# Fitting a nanobody to L-rhamnose mutarotase

This site on bacterial L-rhamnose mutarotase posed a problem of mixed chemistry. Its strands and loops set hydrophobic side chains and proline rings among serines, asparagines and charged groups. A binder had to cover the greasy parts while replacing the hydrogen bonds that their polar neighbours would otherwise make with water.

Target sequence: MLRKAFVMSVFPDSHDEYQRRHNPIWPELAEVLKNHGAHHYSIFLDKQRNLLFGYVEVESEARWEAIAQTDVCQRWWKHMGDVMPSNPDNSPISDALDPVFYLD

Starting nanobody: EVQLVESGGRLVRTGGSLRLSCAASGSLSHIAYLGWFRQAPGKEREVVALITRGGHKTWHADFVKGRFTISRDNAKNTVYLQMNSLKPEDTAVYYCAARDLRYVLDYWGQGTQVTVSS

In each round, a script mutated the parent sequence, meaning the best design so far. All structures and binding effects here came from computational prediction, not from experiments. Residues are numbered sequentially along each chain, without an antibody numbering scheme, and mutations always belong to the nanobody.

## Round 1: Y33W/R102Y

Y33W in CDR1, together with R102Y in CDR3, was predicted to be strongly deleterious. Y33 had hydrogen-bonded to target S9 and rested against S9 and P85, while R102 only grazed target D95. The mutant could not be placed reliably, and this round alone could not separate the two mutations.

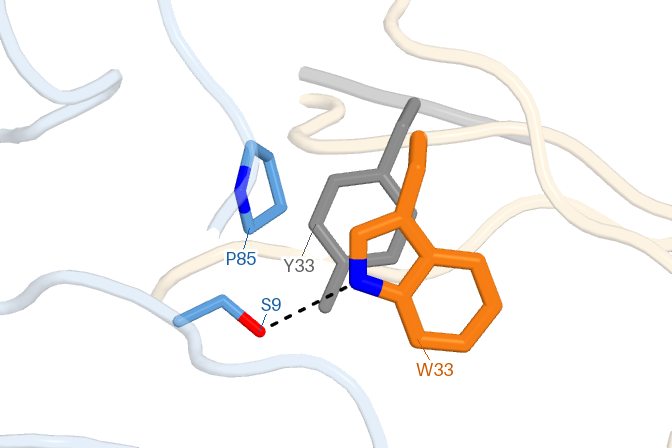
Y33W is shown near S9 and P85, with the old side chain gray, the new one orange and target residues blue. Throughout, dashed lines are the polar contacts of just the one model drawn; the discussion ignores those that don't recur across predictions.

## Round 2: L101M

The CDR3 mutant L101M was predicted to bind worse. Leucine had touched target V7, I93, S94 and D95. Methionine kept V7 and D95 but traded the others for target M8, S9 and L51, suggesting that a longer, unbranched chain fitted these strands less well.

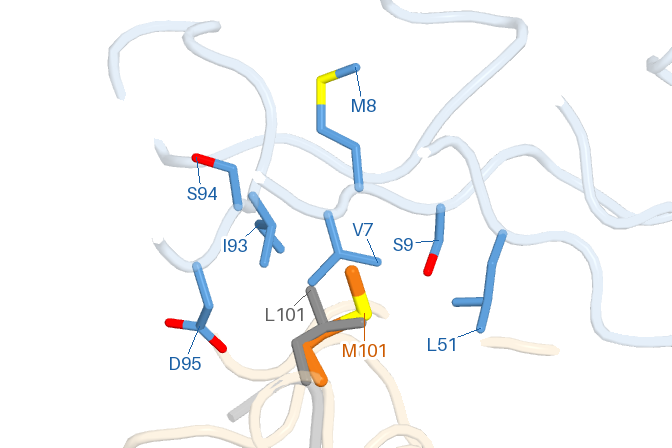
L101M is shown among target V7, M8, S9, L51 and I93.

## Round 3: R102Y

Alone, R102Y was predicted to be neutral. Tyrosine leaned more fully on target D95 without benefit, so the parent sequence stayed. This implicated Y33W in round 1, perhaps because tryptophan was bulkier and lacked the hydroxyl for target S9.

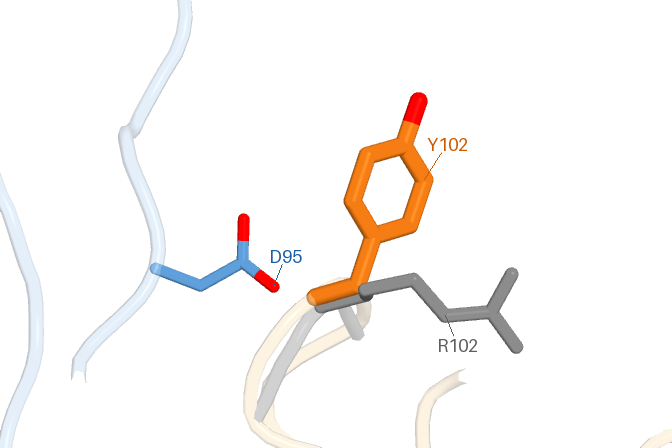
R102Y appears beside target D95.

## Round 4: G54S

G54S, in CDR2, was predicted to be beneficial and entered the parent sequence. Glycine had made no lasting contact, whereas serine met target P88, and binder R102 also settled against target D95. A small side chain plausibly filled spare room beside the proline ring.

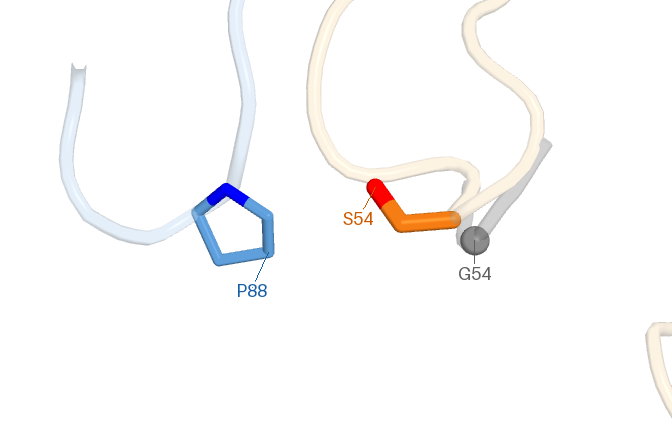
G54S appears next to target P88.

## Round 5: H56Y

The CDR2 mutation H56Y left predicted binding about the same and was not kept. Both rings lay against target N87 and P88. Tyrosine added a hydrogen bond to target N90, but binder S54 lost its contact with P88, possibly cancelling the gain.

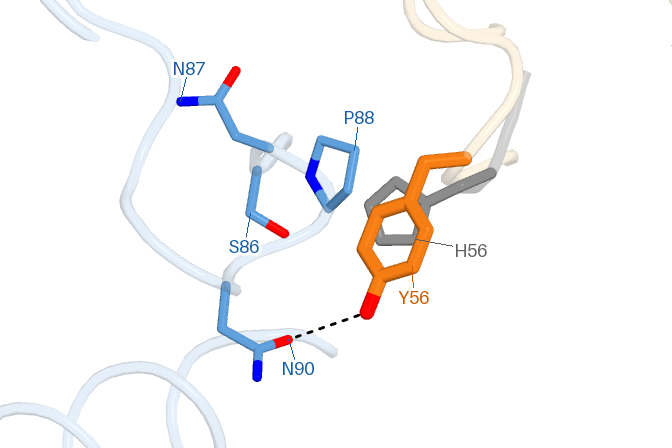
H56Y is drawn with target S86, N87, P88 and N90.

## Round 6: L101F

With L101F, the nanobody was predicted to bind far worse. Phenylalanine retained target V7, I93 and S94 and added M8, S9, L51 and D95, while binder R102 lost D95. The extra contacts may have reflected crowding by a large, rigid ring.

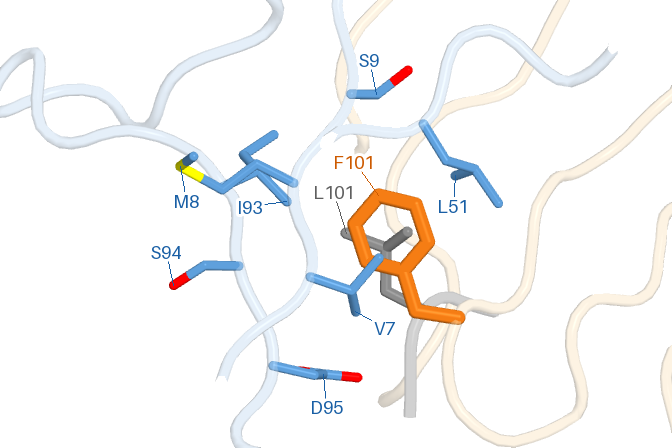
L101F is shown among target V7, M8, S9, I93 and D95.

## Round 7: K57W/R99E

Pairing K57W in CDR2 with R99E in CDR3 was predicted to be severely deleterious. K57 had touched target F11 and hydrogen-bonded to S86 and the G81 backbone. R99 had bonded to the backbone of target R49 and lain against L51.

No dependable binding geometry emerged. Both mutations removed flexible, positively charged hydrogen-bond donors, and either could have been responsible.

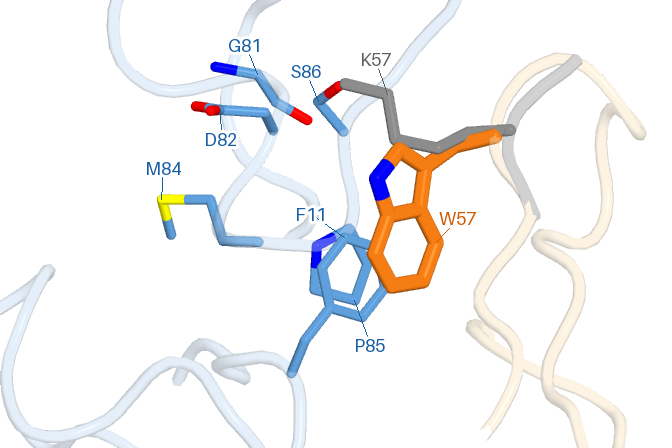
K57W is overlaid on the earlier pose near target F11, G81 and S86.

## Round 8: K57R

The K57R mutant was predicted to bind better, so the parent sequence became G54S/K57R. Arginine gave up target F11 and the G81 hydrogen bond, but rested on G81 and bonded to both S86 and N90. Binder H56 also gained hydrogen bonds to target N90 and the N87 backbone. Arginine's multiple donors probably supported a richer network along this polar loop.

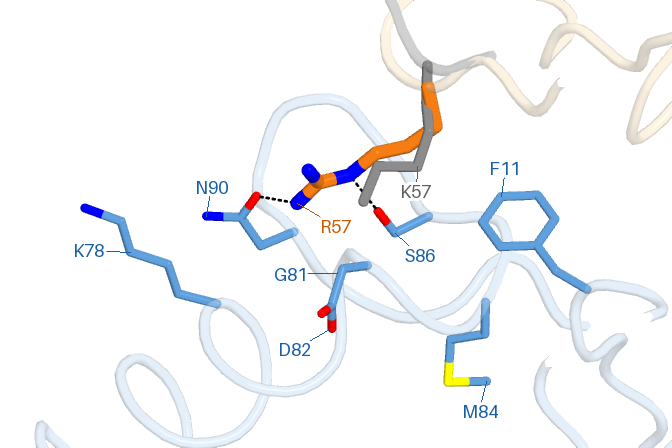
K57R is drawn with target F11, G81, S86 and N90.

## Round 9: S29F/H56Y

S29F/H56Y was predicted to be deleterious. Position 29, in CDR1, made no stable target contact before or after. Y56 kept histidine's packing and its bond to target N90 but lost the one to the N87 backbone. That loss or an exposed phenylalanine might have mattered, though neither was isolated.

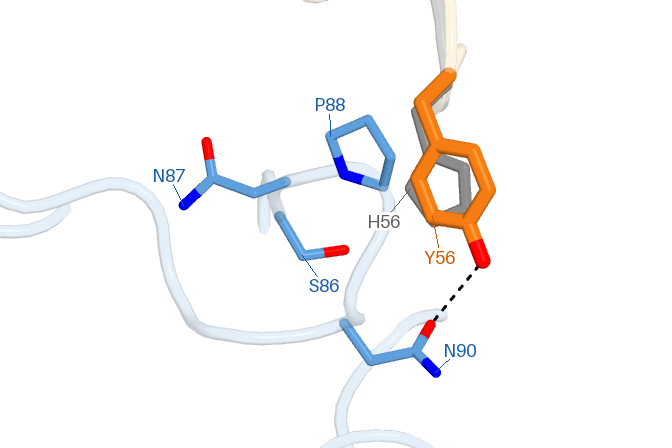
H56Y appears alongside target S86, N87, P88 and N90.

## Round 10: L105Y

The design carrying L105Y in CDR3 was predicted to bind worse. Neither side chain consistently reached the target, so the contacts offered no explanation.

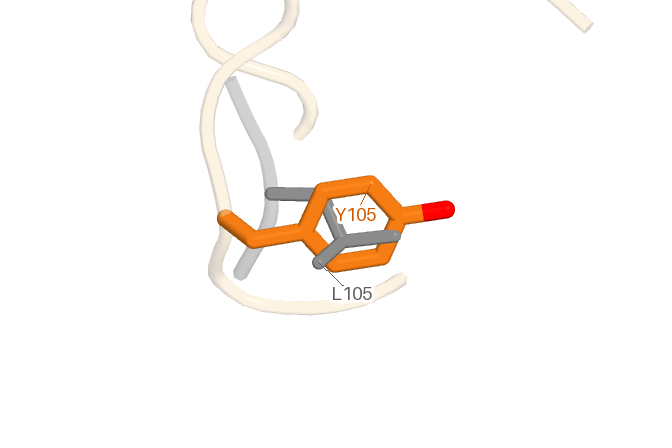
L105Y is shown with no target residue close enough to draw.

## Round 11: V104L

V104L, in CDR3, was predicted to be neutral and was set aside. Valine had touched target L51, and leucine reached V7 and F53 as well. Binder L101 lost target V7, however, so hydrophobic coverage may mostly have been redistributed.

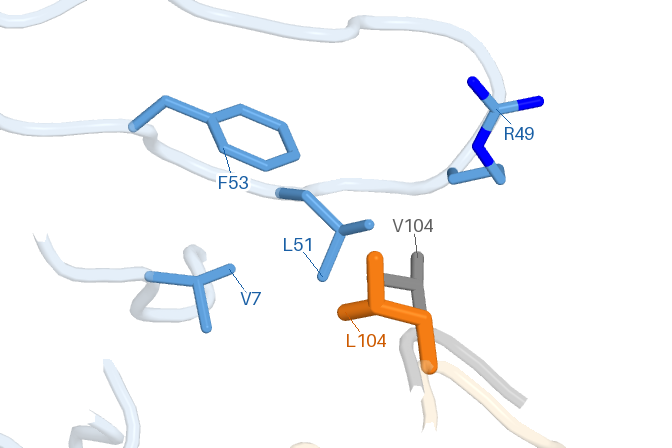
V104L is drawn with target V7, R49, L51 and F53.

## Round 12: W59H

In CDR2, W59H was predicted to be highly deleterious. Tryptophan had covered target F11, P12 and D13 and hydrogen-bonded to D13. Histidine lost only P12 and added a bond to the target D82 backbone.

The change also spread: binder Y33 lost target S9 and binder L50 lost P12, while binder A32, F37 and V47 gained contacts. The broad indole ring may have helped seat the whole interface.

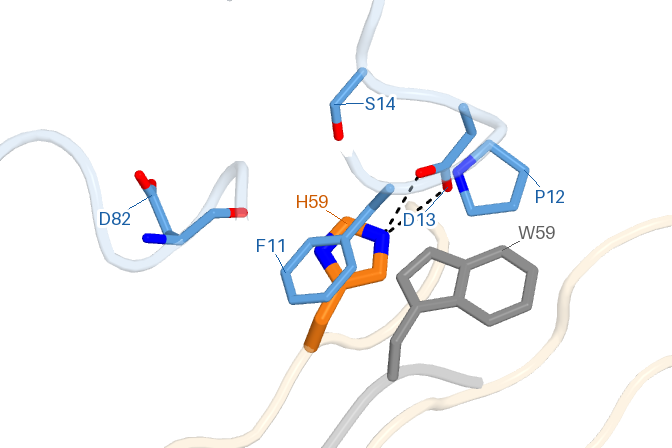
W59H is shown near target F11, P12, D13 and D82.

## Round 13: L101F

Tried on the parent sequence containing R57, L101F was again predicted to bind far worse. The ring added the same target residues as in round 6, while binder H56 lost its bond to target N87 and binder V104 lost target L51. Excess bulk remained the likely cause.

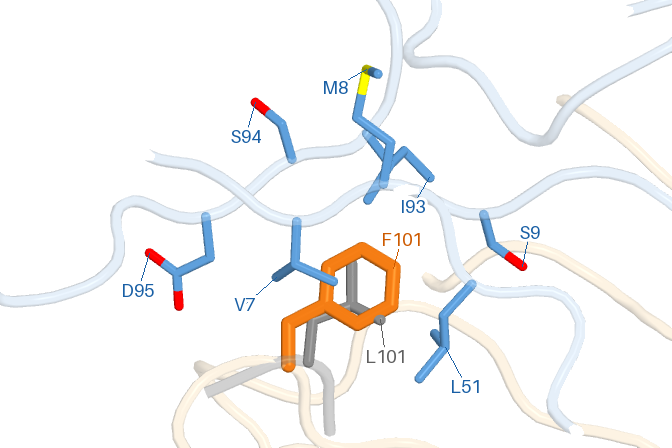
L101F appears among target V7, S9, L51, I93 and D95.

## Round 14: L50I/R102Q

The combination of L50I in CDR2 and R102Q was predicted to bind much worse. Isoleucine kept target P12 and added F11, but glutamine only brushed target D95, where arginine had packed. Binder H56 lost its bond to target N87, and binder V104 exchanged contact with target L51 for a backbone hydrogen bond to R49. Altered branching, lost charge or both could have contributed.

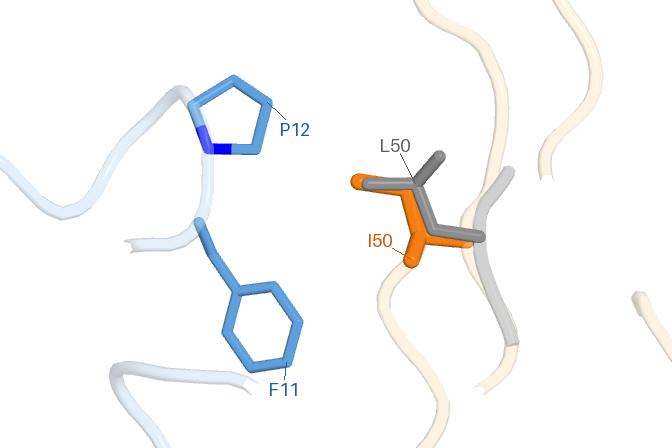
L50I is drawn beside target F11 and P12.

## Round 15: R99L

R99L was predicted to be strongly deleterious, and the model found no reliable placement for the mutant. Arginine had both touched target L51 and hydrogen-bonded to the R49 backbone. Leucine's side chain could not make that bond, suggesting that this position needed reach and a polar tip.

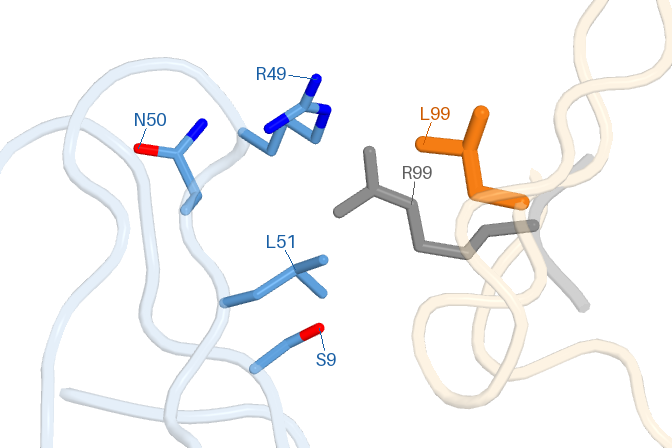
R99L is overlaid on the earlier pose near target S9, R49, N50 and L51.

## Round 16: L50D/L101Y

The double mutant L50D/L101Y was predicted to bind far worse, and its position on the target was uncertain. L50 had covered target P12, and L101 had met target V7, I93 and S94. A charge against proline and another aromatic ring at position 101 were both plausible liabilities.

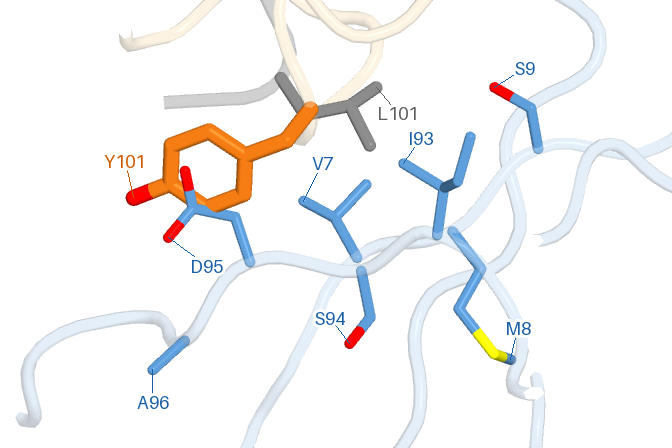
L101Y is overlaid on the earlier pose near target V7, I93, S94 and D95.

## Round 17: H56Y/V104L

Together, H56Y and V104L were predicted to be beneficial, and both joined the parent sequence. Y56 kept target N87, P88 and the N90 hydrogen bond, though not the N87 backbone bond. L104 swapped target L51 for V7 and F53, and binder R102 gained a salt bridge with target D95.

Each mutation had been neutral alone, although H56Y was tested on an earlier parent sequence. The pair may have shifted the nanobody into a better fit, but neither could take sole credit.

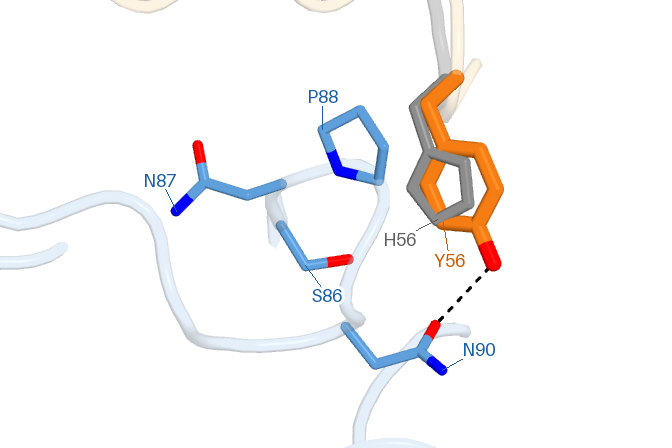
H56Y is shown with target S86, N87, P88 and N90.

## Round 18: R57N

R57N was predicted to be deleterious and was dropped. Arginine had lain against target G81 and S86 and hydrogen-bonded to S86 and N90. Asparagine bonded to the G81 and S86 backbones and touched P85, but lost N90, perhaps for lack of reach.

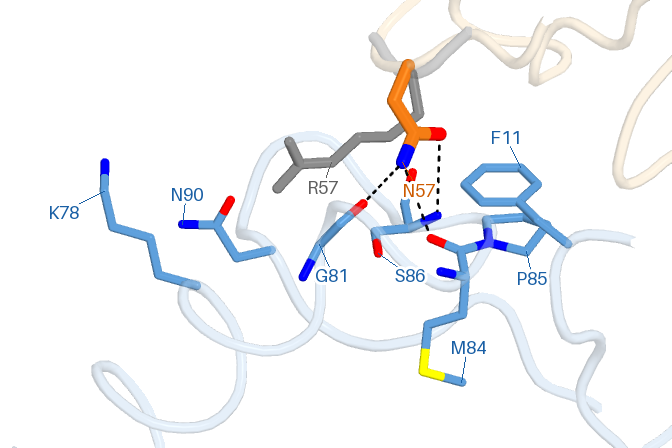
R57N is drawn near target G81, P85, S86 and N90.

## What this target wants

The best design, G54S/H56Y/K57R/V104L, had a confidently modelled interface and was predicted to bind far better than the start.

Final sequence: EVQLVESGGRLVRTGGSLRLSCAASGSLSHIAYLGWFRQAPGKEREVVALITRSGYRTWHADFVKGRFTISRDNAKNTVYLQMNSLKPEDTAVYYCAARDLRYLLDYWGQGTQVTVSS

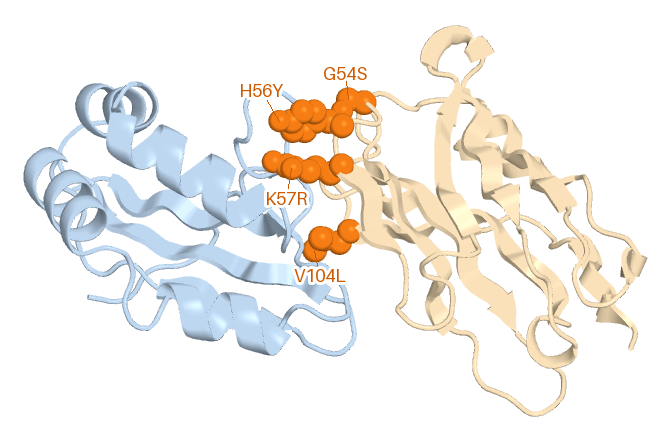
The final complex is shown with the target pale blue, the binder pale orange and the mutated side chains as orange spheres.

Along the target's P85 to N90 loop, the predictions favored a CDR2 combining packing with hydrogen bonds: a small serine at 54, a polar ring at 56 and a long arginine at 57. Tyrosine at 56 helped only when paired with leucine at 104, which covered target V7 and F53.

Elsewhere, they favored keeping binder W59 across target F11, P12 and D13, binder R99 bonded to the target R49 backbone, and binder L101 against target V7 and I93. Less direct evidence supported binder Y33 at target S9, binder L50 at P12 and binder R102 at D95.

The changes to avoid were a smaller ring at 59, shorter replacements for the arginines at 57 and 99, and methionine or an aromatic at 101. At that last position, the predictions favored leucine even over side chains that touched more of the target.